# A minibinder against DndE, mutation by mutation

The target is DNA sulfur modification protein DndE.

Target sequence: MTLNKLHNTTIVSTELTHSRIKKLATKIGVSEDIISRLALGISIREGPVSDEWVPTKFNDEIIPESINSGKSLKGKTLFKNELALWMVLLSNKEGKMDSIEAARRKFILHWERGVEIITKEDNGEDWINLIASLYSPQDSQ

Starting binder: DVIDYLNRYPIFSQALAIIKKKYRKYKTKKELIKAAKKLLDKIAEDDDEDDEFMKEELEEFIEELEDDDDEEEEE

Folding the sequences together gives this model.
């Protein structure tokens, strides 16, 4: 079928999301693809994302000078062997995807929104508290 | 509900991957046992039968870490 097209494509974020992913990966001490998959799951769980959604830069956020492009991530790296699962989860929240390109755009939006959610939840506590709060958020703020 | 479980699984899966990766990087089993137990407490708060697989996986991982604690070098 056509699912392999998502494995072979590349998704690209904004520079802001790239900066956020690097900071989170450094703070937590894990790879950027783990941060990306965590973000994807969090955003899809949250519900549908508007086609017009864009990340909001916070007043105290600084994009490092070393960041001059968005993060590129291959579908194979993001989805690994679970692409079918990711498609079921996306479709459950967004409805039937009319094309692979539509799914790709929704995955990019969820990727970036998920990274923003994690960034907002990061209140300076240690990584243990951060992971626990992301699994079961009780506070919708 | 199977769909509700599937929505939580990627988050659980990556949270557990973080804990396992930090073990390889920092080798601080006490901190990792604490982190795993905190995550287990959060899963238990939902009191959801569908989460039993995740609870069992975490409990098994904690037991593995506690058993390996005796294999650390003493010098």
């Amino acid at each position: 079928m056509t699912l392999n097209k998502l494995h072979n494509t590349t998704i690209v974020s904004t520079e802001l999301t790239h900066s956020r992913i690097k900071k989170l990966a450094t703070k937590i001490g894990v790879s950027e693809d783990i941060i990306s998959r965590l973000a994807l799951g969090i955003s899809i769980r949250e519900g549908p994302v508007s086609d017009e959604w864009v990340p909001t830069k916070f007043n105290d956020e600084i994009i490092p000078e070393s960041i001059n492009s968005g993060k590129s991530l291959k579908g194979k790296t993001l989805f690994k062997n679970e692409l079918a699962l990711w498609m079921v989860l996306l479709s459950n929240k967004e409805g039937k995807m009319d094309s692979i390109e539509a799914a790709r755009r929704k995955f990019i939006l969820h990727w970036e929104r998920g990274v923003e959610i994690i960034t907002k939840e990061d209140n300076g506590e240690d990584w243990i508290n951060l992971i626990a709060s992301l699994y079961s958020p009780q506070d919708s703020q | 509900d199977v769909i509700d479980y599937l929505n939580r699984y990627p988050i659980f899966s990556q949270a557990l991957a973080i804990i396992k990766k930090k073990y390889r990087k920092y080798k601080t089993k006490k901190e990792l046992i604490k982190a795993a137990k905190k995550l287990l407490d959060k899963i238990a708060e939902d009191d959801d039968e569908d989460d039993e697989f995740m609870k069992e996986e975490l409990e098994e991982f904690i037991e593995e870490l506690e058993d390996d604690d005796d294999e650390e070098e003493e010098e």

All structures and binding outcomes here are computer predictions, not measurements.

## Asn7→Glu and Glu60→Asp

When this pair is modeled, the complex is stabilized, and the candidate becomes the incumbent. The starting binder has no reliable placement on the target. Now Glu7, on helix 1, lies against target Leu89, hydrogen-bonds to Asn92 and forms a salt bridge with Lys93. Asp60, on helix 3, makes no lasting contact, so Glu7 is the likelier, though unproven, cause.

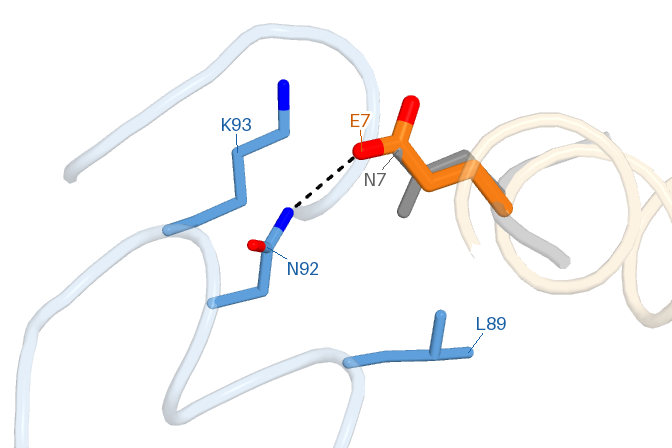
Asn7→Glu, with the old side chain gray, the new one orange, and target Leu89, Asn92 and Lys93 blue. Each close-up shows one of several predicted models, with close polar atoms joined by dashes; the text counts only contacts that most of the models share.

## Ala17→Gly, Lys38→Asn and Asp51→Arg

These mutations are predicted to hinder binding severely, and the binder can no longer be placed reliably. In the incumbent, Lys38 on helix 2 rests on target Ile128, Asn129 and Ala132, hydrogen-bonding to Asn129. Asparagine may be too short for that, and glycine may loosen helix 1. Asp51 only grazes target Tyr135.

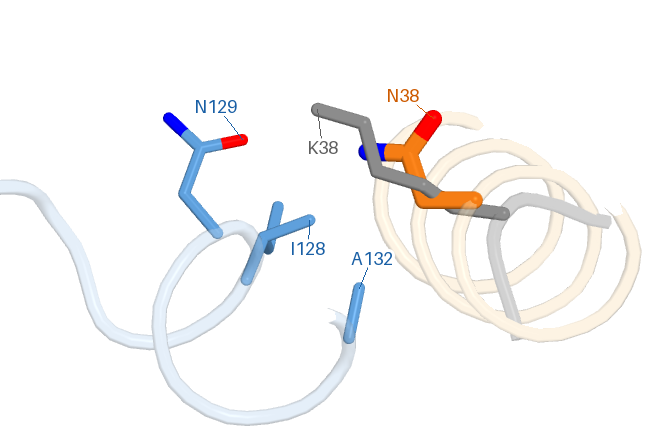
Lys38→Asn near target Ile128, Asn129 and Ala132.

## Lys21→Gln

Evaluated computationally, Lys21→Gln helps binding and is kept. The lysine touches only target Val30. Glutamine adds Ile34 and hydrogen-bonds to Ser31, including its backbone, so a neutral amide seems well suited to this loop. Binder Phe12, Ala17 and Lys22 also gain contacts.

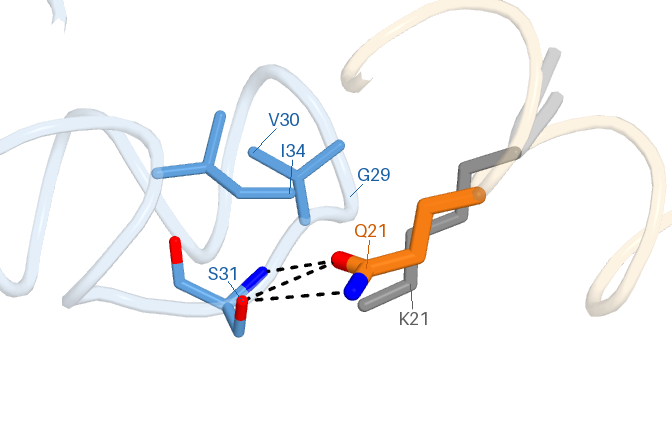
Lys21→Gln beside target Val30, Ser31 and Ile34.

## Ser13→Met

Modeling Ser13→Met leaves the complex about as stable as before, and the incumbent stays. Neither side chain engages the target steadily, although binder Tyr9 picks up target Leu85.

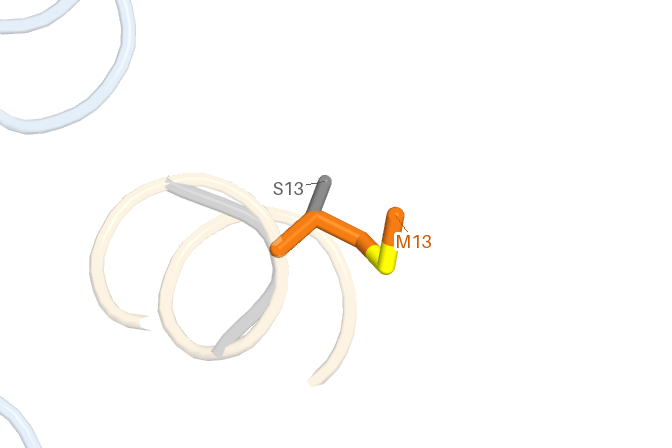
Ser13→Met, with no target residue close enough to draw.

## Lys22→Asn

For this binder, Lys22→Asn hinders predicted binding and is dropped. Asparagine keeps the hydrogen bond to the target's Ile28 backbone and the contact with Trp127, but loses Val30. Binder Glu31 and Leu32 also let go of Trp127, suggesting that lysine's long aliphatic stem supports this patch.

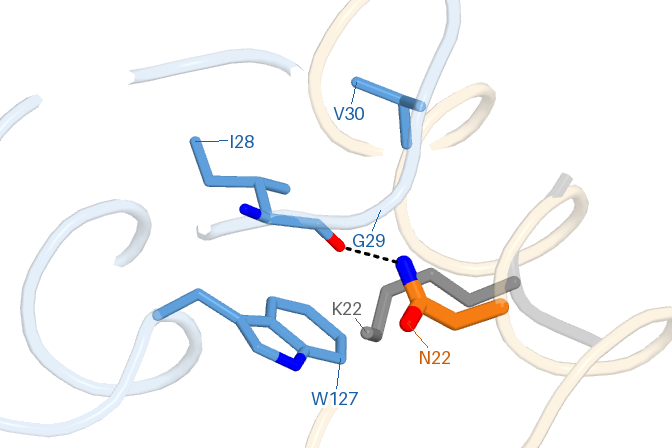
Lys22→Asn near target Ile28, Val30 and Trp127.

## Glu31→Lys

In the calculation, Glu31→Lys neither helps nor hurts binding appreciably, so it is not kept. Glutamate, on helix 2, leans on target Trp127 and hydrogen-bonds to it. Lysine trades that for a salt bridge with Asp126 and contact with Ile128, apparently an even exchange.

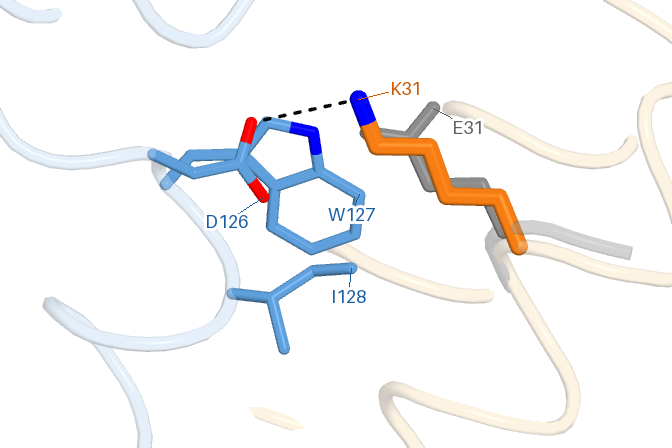
Glu31→Lys beside target Asp126, Trp127 and Ile128.

## Gln14→Pro

With Gln14→Pro, the modeled complex is strongly destabilized, and the incumbent stands. Proline still touches target Arg37 and Leu38 but loses glutamine's hydrogen bond to Arg37, while binder Arg8 leaves target Tyr135. Lacking a backbone NH, proline may also distort helix 1.

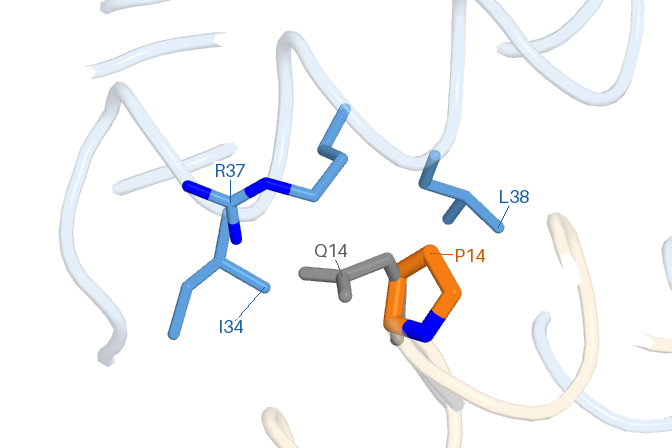
Gln14→Pro against target Arg37 and Leu38.

## Arg8→Leu, Pro10→Leu and Ile18→Phe

This trio greatly hinders predicted binding, leaving no dependable binding mode. All three are contact positions in the incumbent: Arg8 meets target Tyr135, Pro10 meets Trp86 and Leu89, and Ile18 nestles among Val30, Ile34, Trp127 and Ile131. Phenylalanine may overfill that pocket, but the effects cannot be separated.

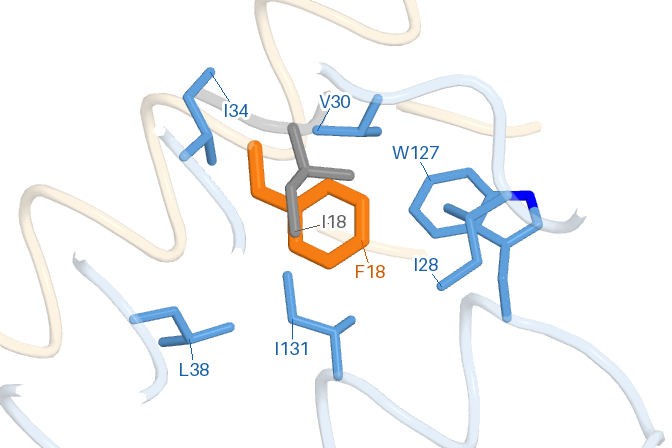
Ile18→Phe among target Val30, Ile34, Trp127 and Ile131.

## Gln14→Pro, Ala15→Leu, Lys25→Arg and Asp50→Gln

Evaluated together, these mutations help predicted binding, and all four enter the incumbent. Ala15 only brushes target Ile131, whereas leucine reaches Leu38, Ile131 and Tyr135. Arg25 turns a glancing contact into packing on target Val30 and a hydrogen bond to the Gly29 backbone. Gln50 stays clear of the target. Pro14 again lacks the Arg37 hydrogen bond, so its companions probably offset or remove its cost.

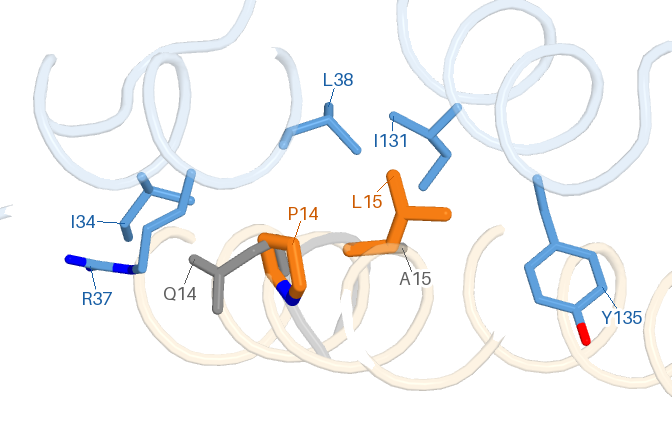
Gln14→Pro and Ala15→Leu near target Arg37, Leu38, Ile131 and Tyr135.

## Ile18→Val and Lys42→Ile

When this pair is modeled, the complex is markedly destabilized, and both are discarded. The shorter Val18 loses target Ile34, though it gains Ile131. On helix 2, Ile42 keeps target Ala132 and Tyr135 but cannot make lysine's hydrogen bond to the Ser136 backbone. Either loss could matter.

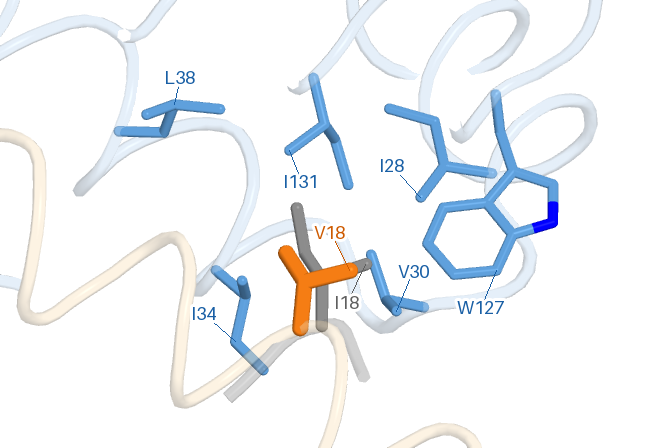
Ile18→Val among target Val30, Ile34, Trp127 and Ile131.

## Glu31→Lys on the current incumbent

Here Glu31→Lys is predicted to hinder binding, and Glu31 stays. Lysine again gives up target Trp127 for Ile128, but now forms no salt bridge with Asp126, which plausibly leaves the loss uncompensated. Binder Tyr26 and Lys38 also shed contacts.

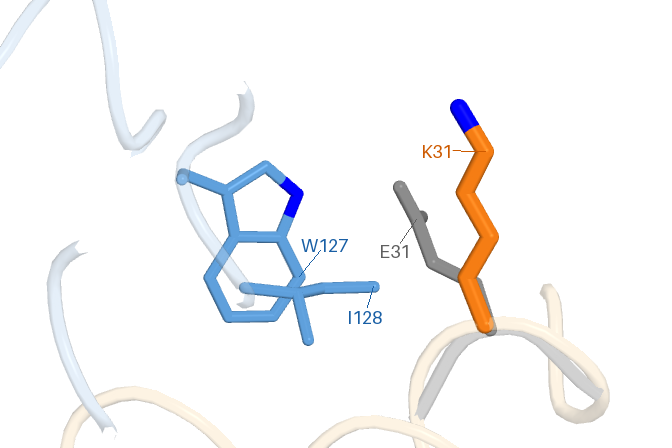
Glu31→Lys near target Trp127 and Ile128.

## Pro10→Met, Arg25→Thr, Glu31→Trp and Ala35→Ile

In the calculation, this set hurts binding and is rejected. Met10 adds target Leu85, and Ile35 touches the same Trp127 and Ile128 as alanine. Thr25, however, loses arginine's hold on target Gly29 and Val30, and Trp31 abandons Trp127 for Ile128. The lost hydrogen bonds may outweigh the extra packing.

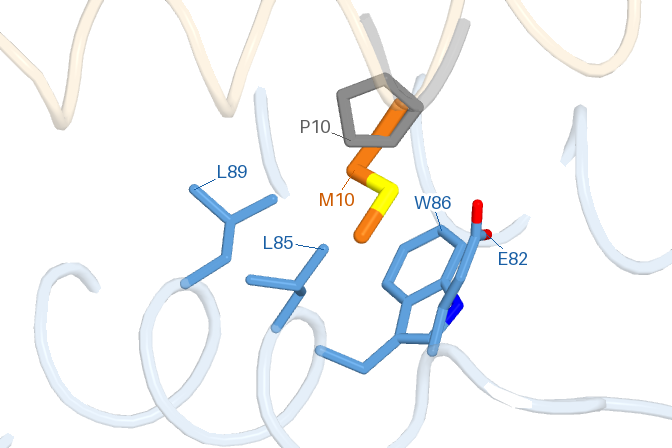
Pro10→Met beside target Leu85, Trp86 and Leu89.

## Arg8→Tyr and Ile18→Thr

Modeling this pair destabilizes the complex badly, with no reliable placement left, and the incumbent stays. Threonine brings a small, polar side chain where isoleucine fits against target Val30, Ile34 and Trp127, a likely mismatch. Replacing Arg8, which lies on target Tyr135, may contribute too.

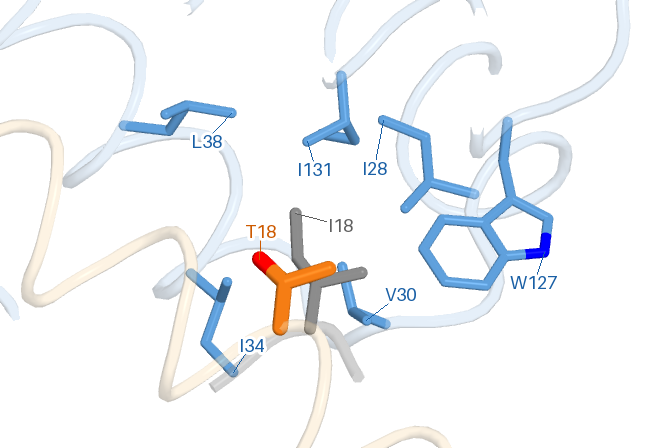
Ile18→Thr among target Val30, Ile34 and Trp127.

## Pro10→Thr, Ile11→Leu and Ile18→Leu

These mutations help predicted binding and are carried forward. Thr10 adds target Leu85 to proline's Trp86 and Leu89. Leu11 keeps isoleucine's partners, target Gly41, Ile42, Arg45 and Tyr135. Leu18 retains target Val30, Ile34 and Trp127 and adds Ile28 and Ile131, apparently filling the pocket more completely.

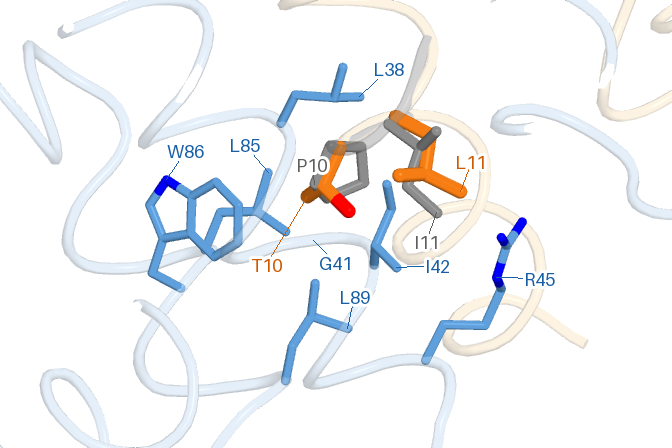
Ile11→Leu and Pro10→Thr near target Ile42, Arg45, Leu85, Trp86 and Leu89.

## Leu11→Ile

Evaluated alone, restoring Ile11 helps computed binding and updates the incumbent. Its target partners are unchanged, and binder Tyr9 even loses a hydrogen bond to target Glu82, so the contacts do not explain the gain. The result does suggest that the previous improvement comes from Thr10, Leu18 or both.

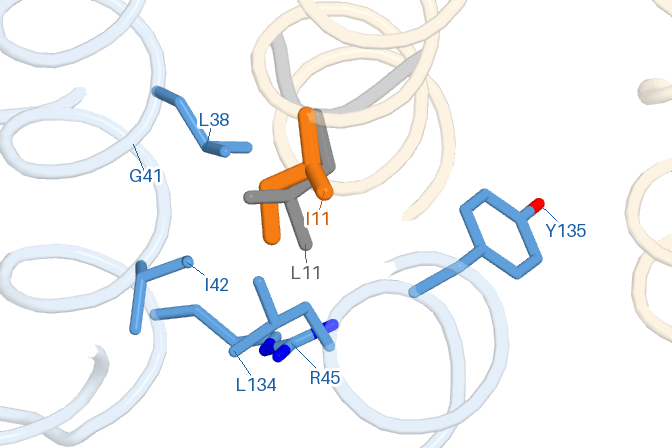
Leu11→Ile against target Gly41, Ile42, Arg45 and Tyr135.

## Leu32→Ile and Asp67→Asn

With this pair, the modeled complex is stabilized, and both are kept. Ile32 sits on target Trp127 as leucine does, and binder Ile19 now joins it there, while Arg8 leaves target Tyr135. Position 67 stays off the interface. A snugger fit around the tryptophan is plausible, but neither mutation is tested alone.

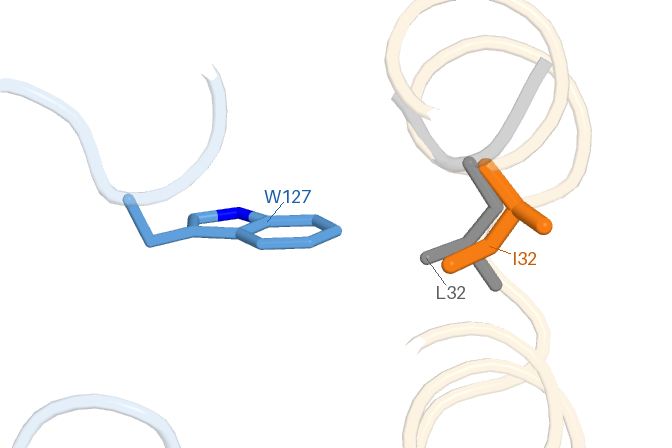
Leu32→Ile beside target Trp127.

## Ile11→Thr

For this binder, Ile11→Thr hinders predicted binding and is dropped. Threonine keeps target Tyr135 and gains a hydrogen bond to Arg45, but loses the packing on Gly41, Ile42 and Arg45. Nonpolar bulk seems worth more here than a polar bond.

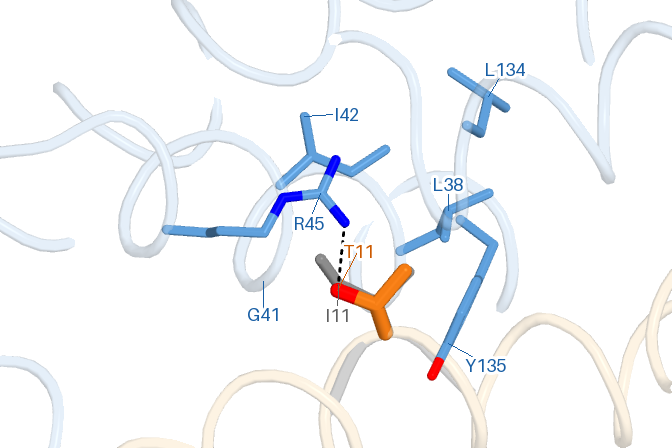
Ile11→Thr near target Gly41, Ile42, Arg45 and Tyr135.

## The resulting design

The best design is the candidate that introduces Ile32 and Asn67. Its predicted binding is far better than that of the starting binder, and its interface is modeled with confidence.

Final binder: DVIDYLERYTIFSPLLALIKQKYRRYKTKKEIIKAAKKLLDKIAEDDDEQDEFMKEELEDFIEELENDDDEEEEE

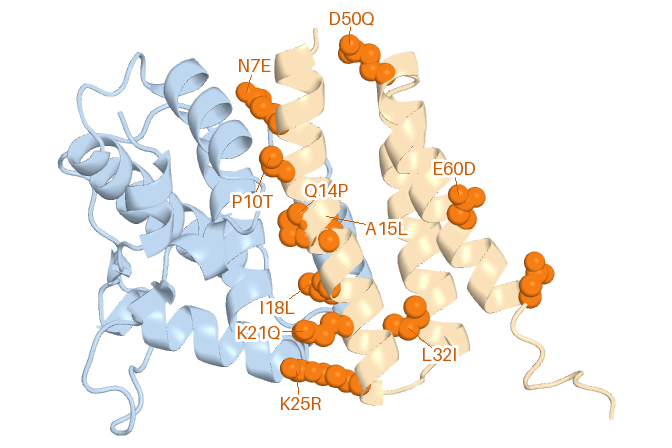
The final complex, with the target pale blue, the binder pale orange and side chains that differ from the start as orange spheres.

## What DndE wants from a binder

The predictions favor a hydrophobic face on helix 1, supported by helix 2. Binder position 11 prefers isoleucine to leucine or threonine against target Gly41, Ile42, Arg45 and Tyr135. Leu15 covers target Leu38, Ile131 and Tyr135, Leu18 fills the pocket beside Trp127, and Thr10 meets Leu85, Trp86 and Leu89, although none of those three mutations is tested alone. Binder Ile19, Ile32 and Ala35 complete the packing on target Trp127.

Around this core, the models favor polar side chains with enough reach. Binder Glu7 pairs with target Lys93, while Gln21, Lys22 and Arg25 hydrogen-bond along the target's Ile28 to Ser31 stretch. Binder Glu31 holds target Trp127, and Lys38 reaches Asn129.

The predictions argue against shortening Lys22, reversing the charge at binder position 31, or introducing Pro14 on its own. Phenylalanine, valine and threonine at position 18 appear only in candidates predicted to bind far worse, as do Asn38 and Ile42 on the binder, always alongside other mutations.